User: What surface of the STAS-like domain-containing protein from Clostridioides difficile does this nanobody cover, and how does it hold on?
Target: MWKIFRNKTIRKKIRTDIINSIKKGEKVIFDFNGVSIISNSFADECFGKILEEMELQTLVNNTEFKDTNDNIRIIIKSVLRKY
Starting nanobody: QVQLQESGGGLVQAGGSLRLSCAASGSDFSLSAMGWYRQAPGKEREFVAGIRWGGRTKYADSVKGRFTISRDNAKNTVYLQMNSLKPEDTAVYYCAVILLPLNIDLLSSPSEYDYWGQGTQVTVSS

Modelled complex:
Amino acid sequence: MWKIFRNKTIRKKIRTDIINSIKKGEKVIFDFNGVSIISNSFADECFGKILEEMELQTLVNNTEFKDTNDNIRIIIKSVLRKY
Amino acid sequence: QVQLQESGGGLVQAGGSLRLSCAASGSDFSLSAMGWYRQAPGKEREFVAGIRWGGRTKYADSVKGRFTISRDNAKNTVYLQMNSLKPEDTAVYYCAVILLPLNIDLLSSPSEYDYWGQGTQVTVSS
Repeated sequence: MWKIFRNKTIRKKIRTDIINSIKKGEKVIFDFNGVSIISNSFADECFGKILEEMELQTLVNNTEFKDTNDNIRIIIKSVLRKY
Repeated sequence: QVQLQESGGGLVQAGGSLRLSCAASGSDFSLSAMGWYRQAPGKEREFVAGIRWGGRTKYADSVKGRFTISRDNAKNTVYLQMNSLKPEDTAVYYCAVILLPLNIDLLSSPSEYDYWGQGTQVTVSS
């Protein structure tokens, strides 16, 4: 079962929803359709800070980052490796 | 550095089977995806199958139902069981790894792969 999170400003509440979905065993899709650029701070707020609540393995194994370009993937990988 | 060592290639008659192995060393592979690509003479390298550390798989349409990818995470080894082989399966088969795969669809994108093996020849005779 997949839950989709699209091109939204990520706030603490949305991170909590993502974390709870993964803990319930749901799979989560981060849909980047229409997104050409993200900042390091956006990636950290959306994805990096999830790692304060779960292991990198758990996050990576239960999520997909769809429709990303190369630069977005570089930023996300950099942020996730920080933790 | 990361090393990928393929084995199990060879000559087989059409309708036969082979099992390829690829042992990975030189890094932490606990989050990795591993995949198999193949290249026939005069053709572009093409995706065959890929598998994430957690067991999710992707297959090229041309091999679905005949090939099975699996991995042994304790040995950092990926396998490709190839059944019902056809002459058009003749190619050099390459093992490859993505250290941090963000999307299963990217397993079929060769530019996402961080490291490549040297390849093992599979030849299927009529």

Model: It covers two helices and the strand between them. Target residues L56, Q57 and V60 lie on the first helix, E64 and F65 on the strand, and D70, R73, I76 and K77 on the second helix. The patch is mixed: greasy spots at L56, V60, F65 and I76, positive charge at R73 and K77, negative charge at E64 and D70.

All three binder loops take part, numbering residues sequentially along the chain. In CDR1, S30 hydrogen-bonds to Q57 and L31 packs against L56 and Q57. In CDR2, R52 and R56 both form salt bridges with E64, and the R52 side chain also hydrogen-bonds to the backbone of V60. CDR3 does the most: L100 lies against V60 and K77, L102 packs on F65, R73, I76 and K77 while pairing backbone to backbone with F65, and E112 forms a salt bridge with R73. Structures and outcomes here are all computed, not measured: each effect comes from comparing a structure prediction model's interface scores between designs. Whether any of these designs really binds is unknown.

User: Take a variant with four CDR3 substitutions, L99A, N103R, I104L and D105Y. What happens?

Model: The modelled interface deteriorates sharply, so the parent stays. In the parent, the N103 side chain hydrogen-bonds to the backbone of F65, and the backbone of I104 hydrogen-bonds to E64. L99 and D105 only graze the target, near R81 and K66. The model finds no reliable placement for the variant, so its new contacts can't be read, and nothing here separates the four substitutions.

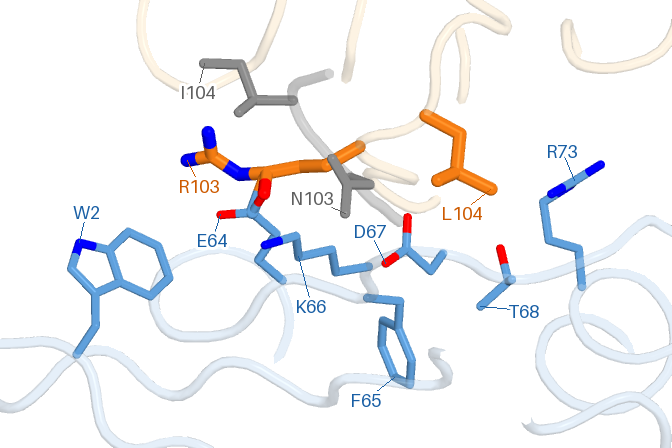
Close-up of N103R and I104L, with the old side chains in gray, the new ones in orange and target residues including E64, F65 and R73 in blue. Here and below, any dashes link polar atoms that lie close in one sampled model; the text counts only contacts that most of the models share.

User: What about L31I, R56E, L102M and D105L together, spread over all three loops?

Model: Again the modelled interface deteriorates sharply, and the parent is kept. L31 and L102 are greasy contacts in the parent, and R56 pairs with E64. R56E would set a negative charge near the negative E64, which may contribute, but the four changes arrive together and the predicted complex is too uncertain to show which one matters.

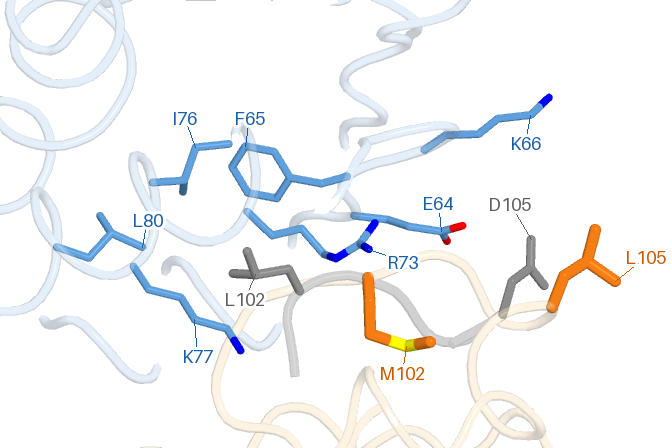
Close-up of L102M and D105L near target residues F65, R73, I76 and K77.

User: Now a single CDR3 substitution, P101K. P101 hardly meets the target, so does it matter?

Model: It does: the modelled interface deteriorates, and the parent remains. P101 makes only a glancing contact with V60. The variant has no trustworthy pose, so the contacts don't show the cause. One possible reason is that a charged lysine is a poor neighbor for the greasy V60.

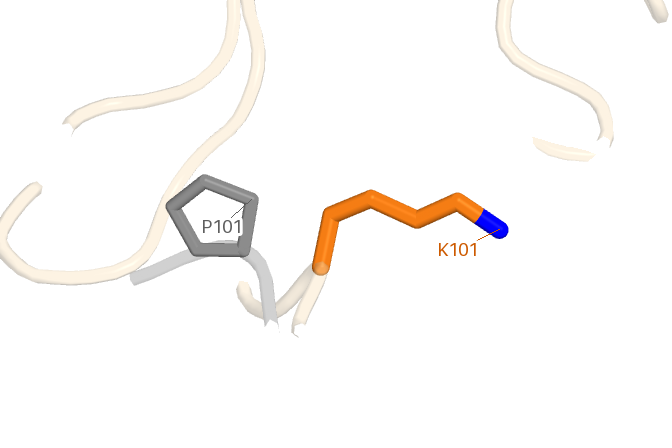
Close-up of P101K, with no target residue close enough to be drawn.

User: And L106D, also in CDR3, where L106 packs against R73?

Model: The modelled interface improves greatly, and L106D becomes the new parent. The leucine offers R73 only packing, whereas D106 forms a salt bridge with it. Opposite charges are probably the better match here. Nearby, N103 shifts its packing from F65 to E64, and E112 no longer sits close to the like-charged D70.

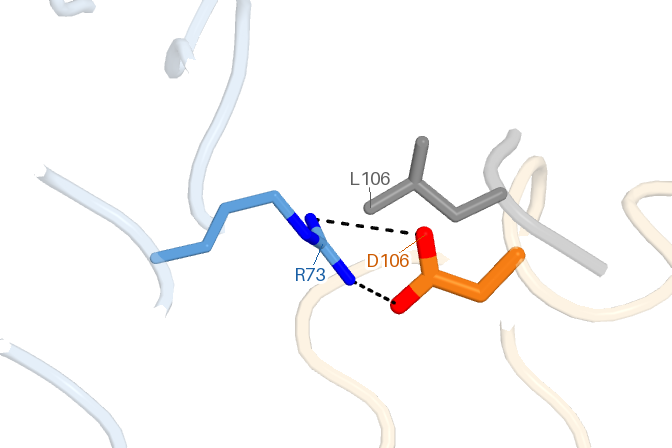
Close-up of L106D beside target residue R73.

User: From that parent, consider L100R, P101I, L102P and N103G, four neighbors in CDR3.

Model: The modelled interface deteriorates sharply, and the D106 parent stays. This stretch holds much of the contact: L100 on V60 and K77, L102 on F65, R73, I76 and K77, and N103 at the backbone of F65. L100R would bring a positive charge toward the positive K77, a plausible handicap. Still, the pose is unreliable, and the loss can't be assigned to any one change.

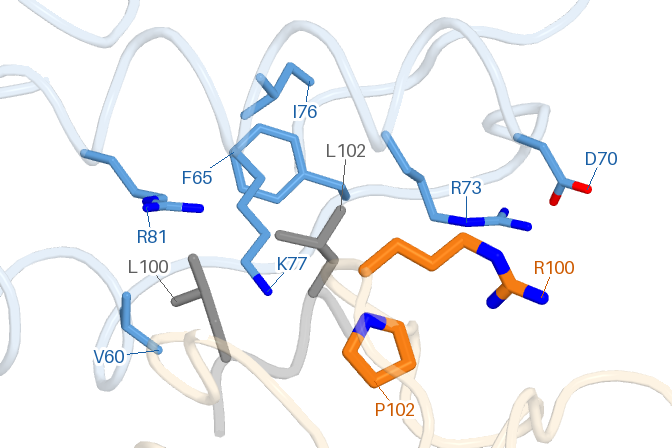
Close-up of L102P and L100R near target residues V60, F65, R73 and K77.

User: What do R52S, L102I, N103P and I104A do as a set?

Model: They make the modelled interface deteriorate sharply, so the parent is unchanged. R52 gives the parent its salt bridge with E64 and a hydrogen bond to the backbone of V60. Serine is uncharged and can't replace that salt bridge, which may be part of the cost. The three CDR3 changes fall on contact residues too, and without a dependable pose their shares stay unknown.

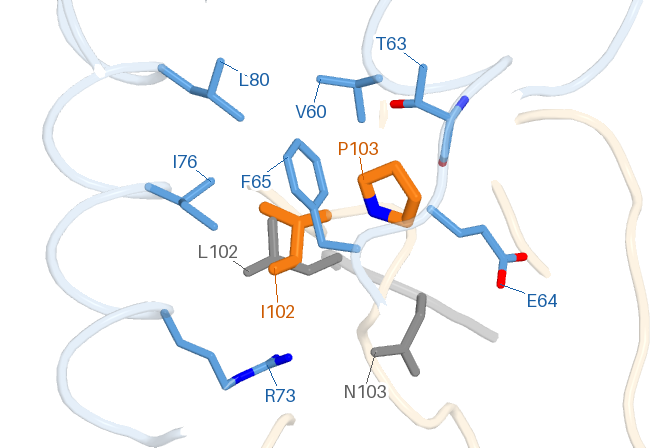
Close-up of L102I and N103P, laid onto the earlier design's pose, near target residues E64, F65, R73 and I76.

User: Back to CDR1 with one substitution, L31T. L31 now touches L56, Q57 and V60.

Model: The modelled interface improves, and L31T joins the parent. T31 packs on the same three target residues, so the list of contacts explains little. Threonine is smaller and more polar than leucine, which may suit a spot that includes the polar Q57. Around it, S30 gains packing on Q57 while W53 loses its own contact there.

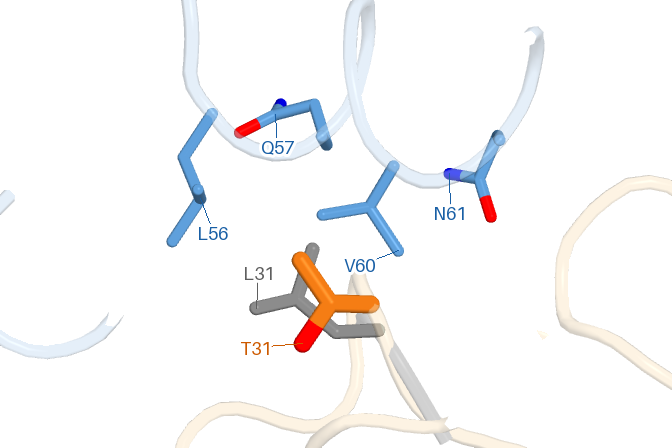
Close-up of L31T near target residues L56, Q57, V60 and N61.

User: S109 in CDR3 has no steady contact with the target. What does S109R change?

Model: Almost nothing: the modelled interface holds about level, and the parent is kept. The new arginine comes close to R73, another positive charge. That is not an attractive pairing, which may be why the added reach brings no gain.

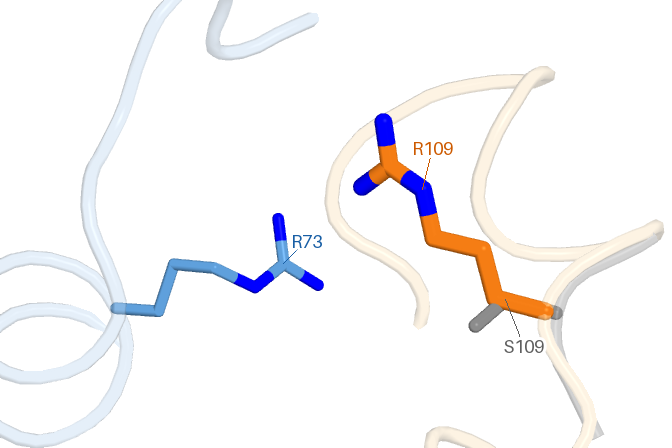
Close-up of S109R near target residue R73.

User: Next, P101Y, L102Y, N103D and E112V in one variant?

Model: The modelled interface deteriorates sharply, and the parent stays. E112 forms salt bridges with both R73 and K77 in the parent, and an uncharged valine can't make them. That is a likely cost, but L102 and N103 are contact residues as well, and the model settles on no clear arrangement from which to divide the blame.

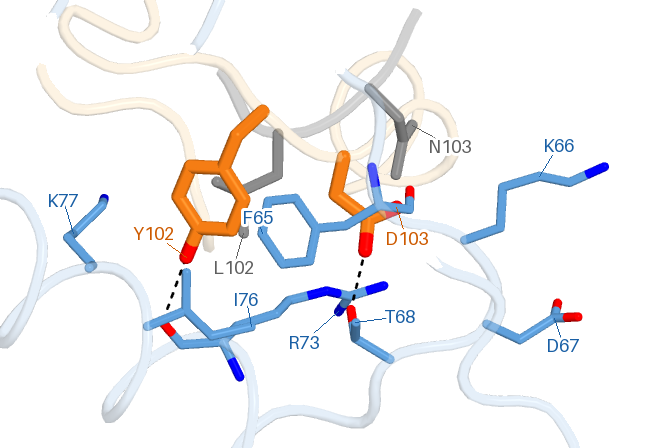
Close-up of L102Y and N103D near target residues F65, K66, R73 and K77.

User: L102 keeps appearing in groups. What about L102F alone?

Model: The modelled interface deteriorates, and leucine stays in the parent. This time the pose is clear, and F102 keeps every listed contact: the backbone pairing with F65 and the packing on F65, R73, I76 and K77. The one recorded loss is next door, where I104 stops packing on E64. Perhaps the bulkier aromatic ring fits less well in the same space.

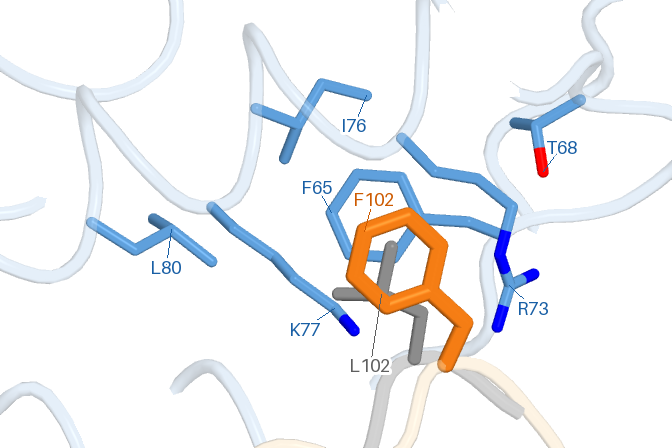
Close-up of L102F near target residues F65, R73, I76 and K77.

User: Now P101V, N103G, S109R and P110E together?

Model: The modelled interface improves, and all four enter the parent. G103 gives up the asparagine side chain's hydrogen bond to the backbone of F65 and only skims E64 and F65. V101 still just grazes V60, and E110 has no steady contact. R109 now packs on R73 despite the like charge. Elsewhere, L100 gains packing on L56 and a backbone hydrogen bond to K77. The credit can't be divided, though S109R alone was neutral in the earlier parent.

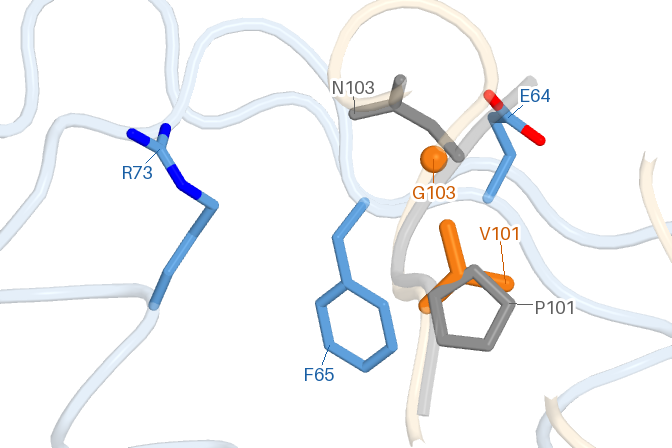
Close-up of N103G and P101V near target residues E64, F65 and R73.

User: In this parent, what does T31L do, putting the original leucine back?

Model: The modelled interface deteriorates sharply, so T31 stays. The result agrees with L31T, this time in a different CDR3 setting. T31 packs on L56, Q57 and V60, and the leucine variant has no confident placement to compare. The smaller, more polar side chain again seems to suit this spot better.

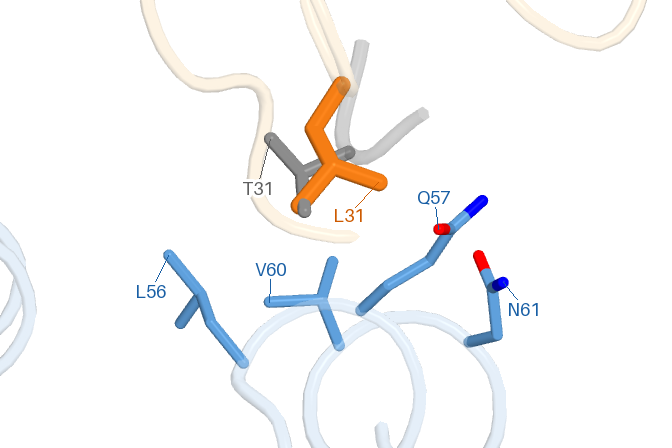
Close-up of T31L near target residues L56, Q57, V60 and N61.

User: R56 in CDR2 forms a salt bridge with E64. What if it becomes R56N?

Model: The modelled interface stays about the same, and the parent is kept. N56 loses the salt bridge and has no steady contact with the target. R52 still pairs with E64, which may be why the loss goes almost unnoticed.

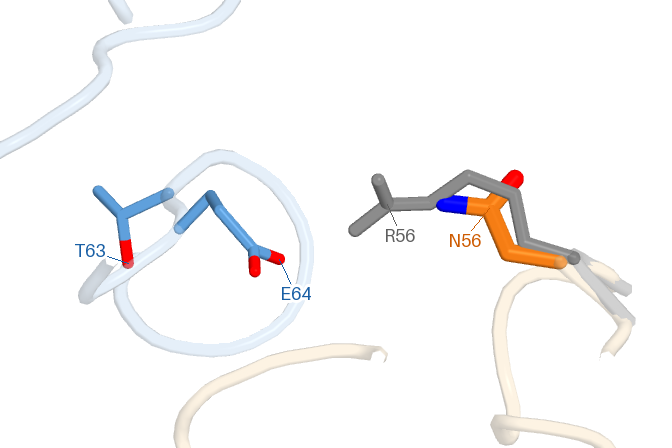
Close-up of R56N near target residues T63 and E64.

User: Consider S30I, W53D, G54D and L100Y, across all three loops.

Model: The modelled interface deteriorates sharply, and the parent stays. S30 loses its hydrogen bonds to Q57 and N61, and I30 packs on L56 instead. Y100 keeps the backbone hydrogen bond to K77 but swaps the packing on L56, V60 and K77 for L80. D53 and D54 merely brush N61, and the salt bridge between D106 and R73 disappears. Replacing a polar serine beside Q57 and N61 with a greasy isoleucine is one likely cost among several.

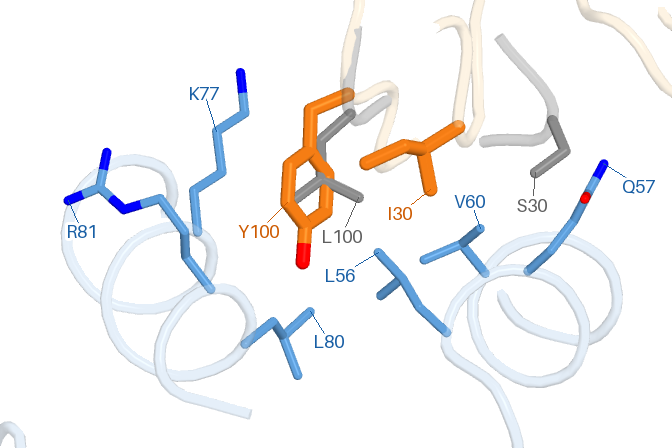
Close-up of L100Y and S30I near target residues L56, Q57, V60, K77 and L80.

User: And R109D, which reverses the charge at 109?

Model: The modelled interface deteriorates sharply, so R109 remains. The arginine packs on R73, while D109 ends up near D70, where two negative charges probably repel. The salt bridge between R52 and E64 is lost too, though the contacts don't say why.

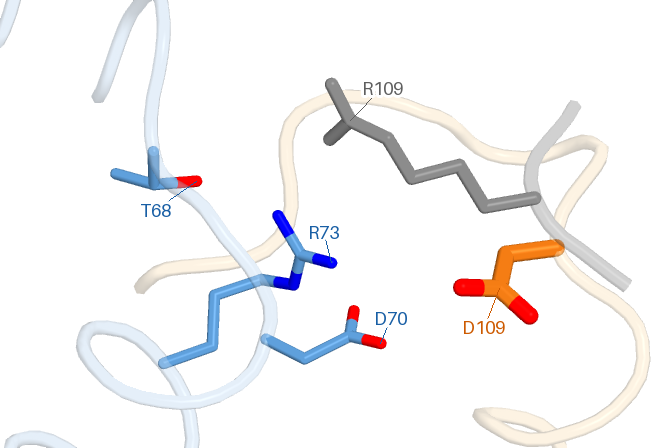
Close-up of R109D near target residues T68, D70 and R73.

User: What about T31I, I98V, L100N and L102M together?

Model: The modelled interface deteriorates sharply, and the parent stands. T31, L100 and L102 all pack on the target, while I98 barely reaches K77. L100N would put a polar side chain beside the greasy L56 and V60, a plausible weakness. With no firm pose, the four effects can't be separated.

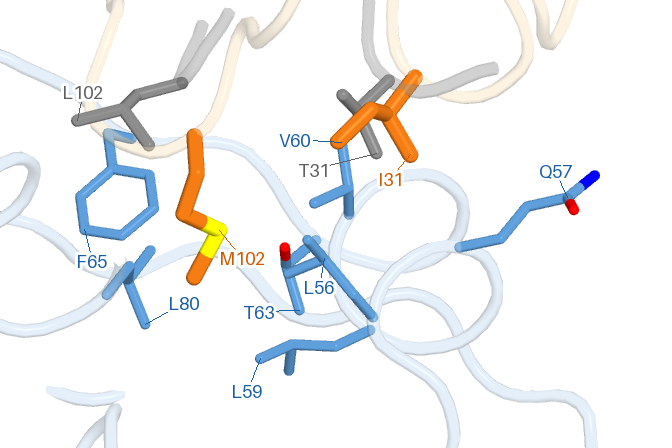
Close-up of L102M and T31I near target residues L56, Q57, V60 and F65.

User: So which design ends up best, and what does this target want from a binder?

Model: The best is the parent carrying L31T, P101V, N103G, L106D, S109R and P110E, whose modelled interface is greatly improved over the start.
Final nanobody: QVQLQESGGGLVQAGGSLRLSCAASGSDFSTSAMGWYRQAPGKEREFVAGIRWGGRTKYADSVKGRFTISRDNAKNTVYLQMNSLKPEDTAVYYCAVILLVLGIDDLSRESEYDYWGQGTQVTVSS

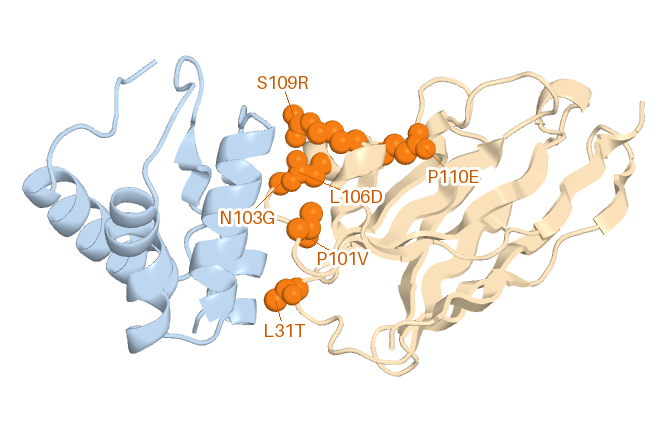
The whole final complex, with the target in pale blue, the binder in pale orange and the side chains that differ from the start as orange spheres.

User: Which positions carry that interface, and what should a designer avoid?

Model: The predictions favor matching the charges on the second helix. An acid at 106, facing R73, has the clearest support, since L106D was tested alone. E112 also pairs with R73 and K77, but it was changed only within a group. At 109, arginine is neutral when first added, yet aspartate is costly later, so a negative charge near D70 is best avoided.

At 31, threonine is favored over leucine in two separate comparisons. At 102, leucine is favored over phenylalanine; methionine, isoleucine, proline and tyrosine appear only in groups that fail. L100 looks like a greasy anchor on L56 and V60, though its replacements were never tested alone.

For E64, R52 appears to be the arginine to keep, while R56 can become asparagine at little predicted cost. Lysine at 101 is disfavored. Valine at 101 and glycine at 103 are acceptable within an improved group, but their own contributions remain open.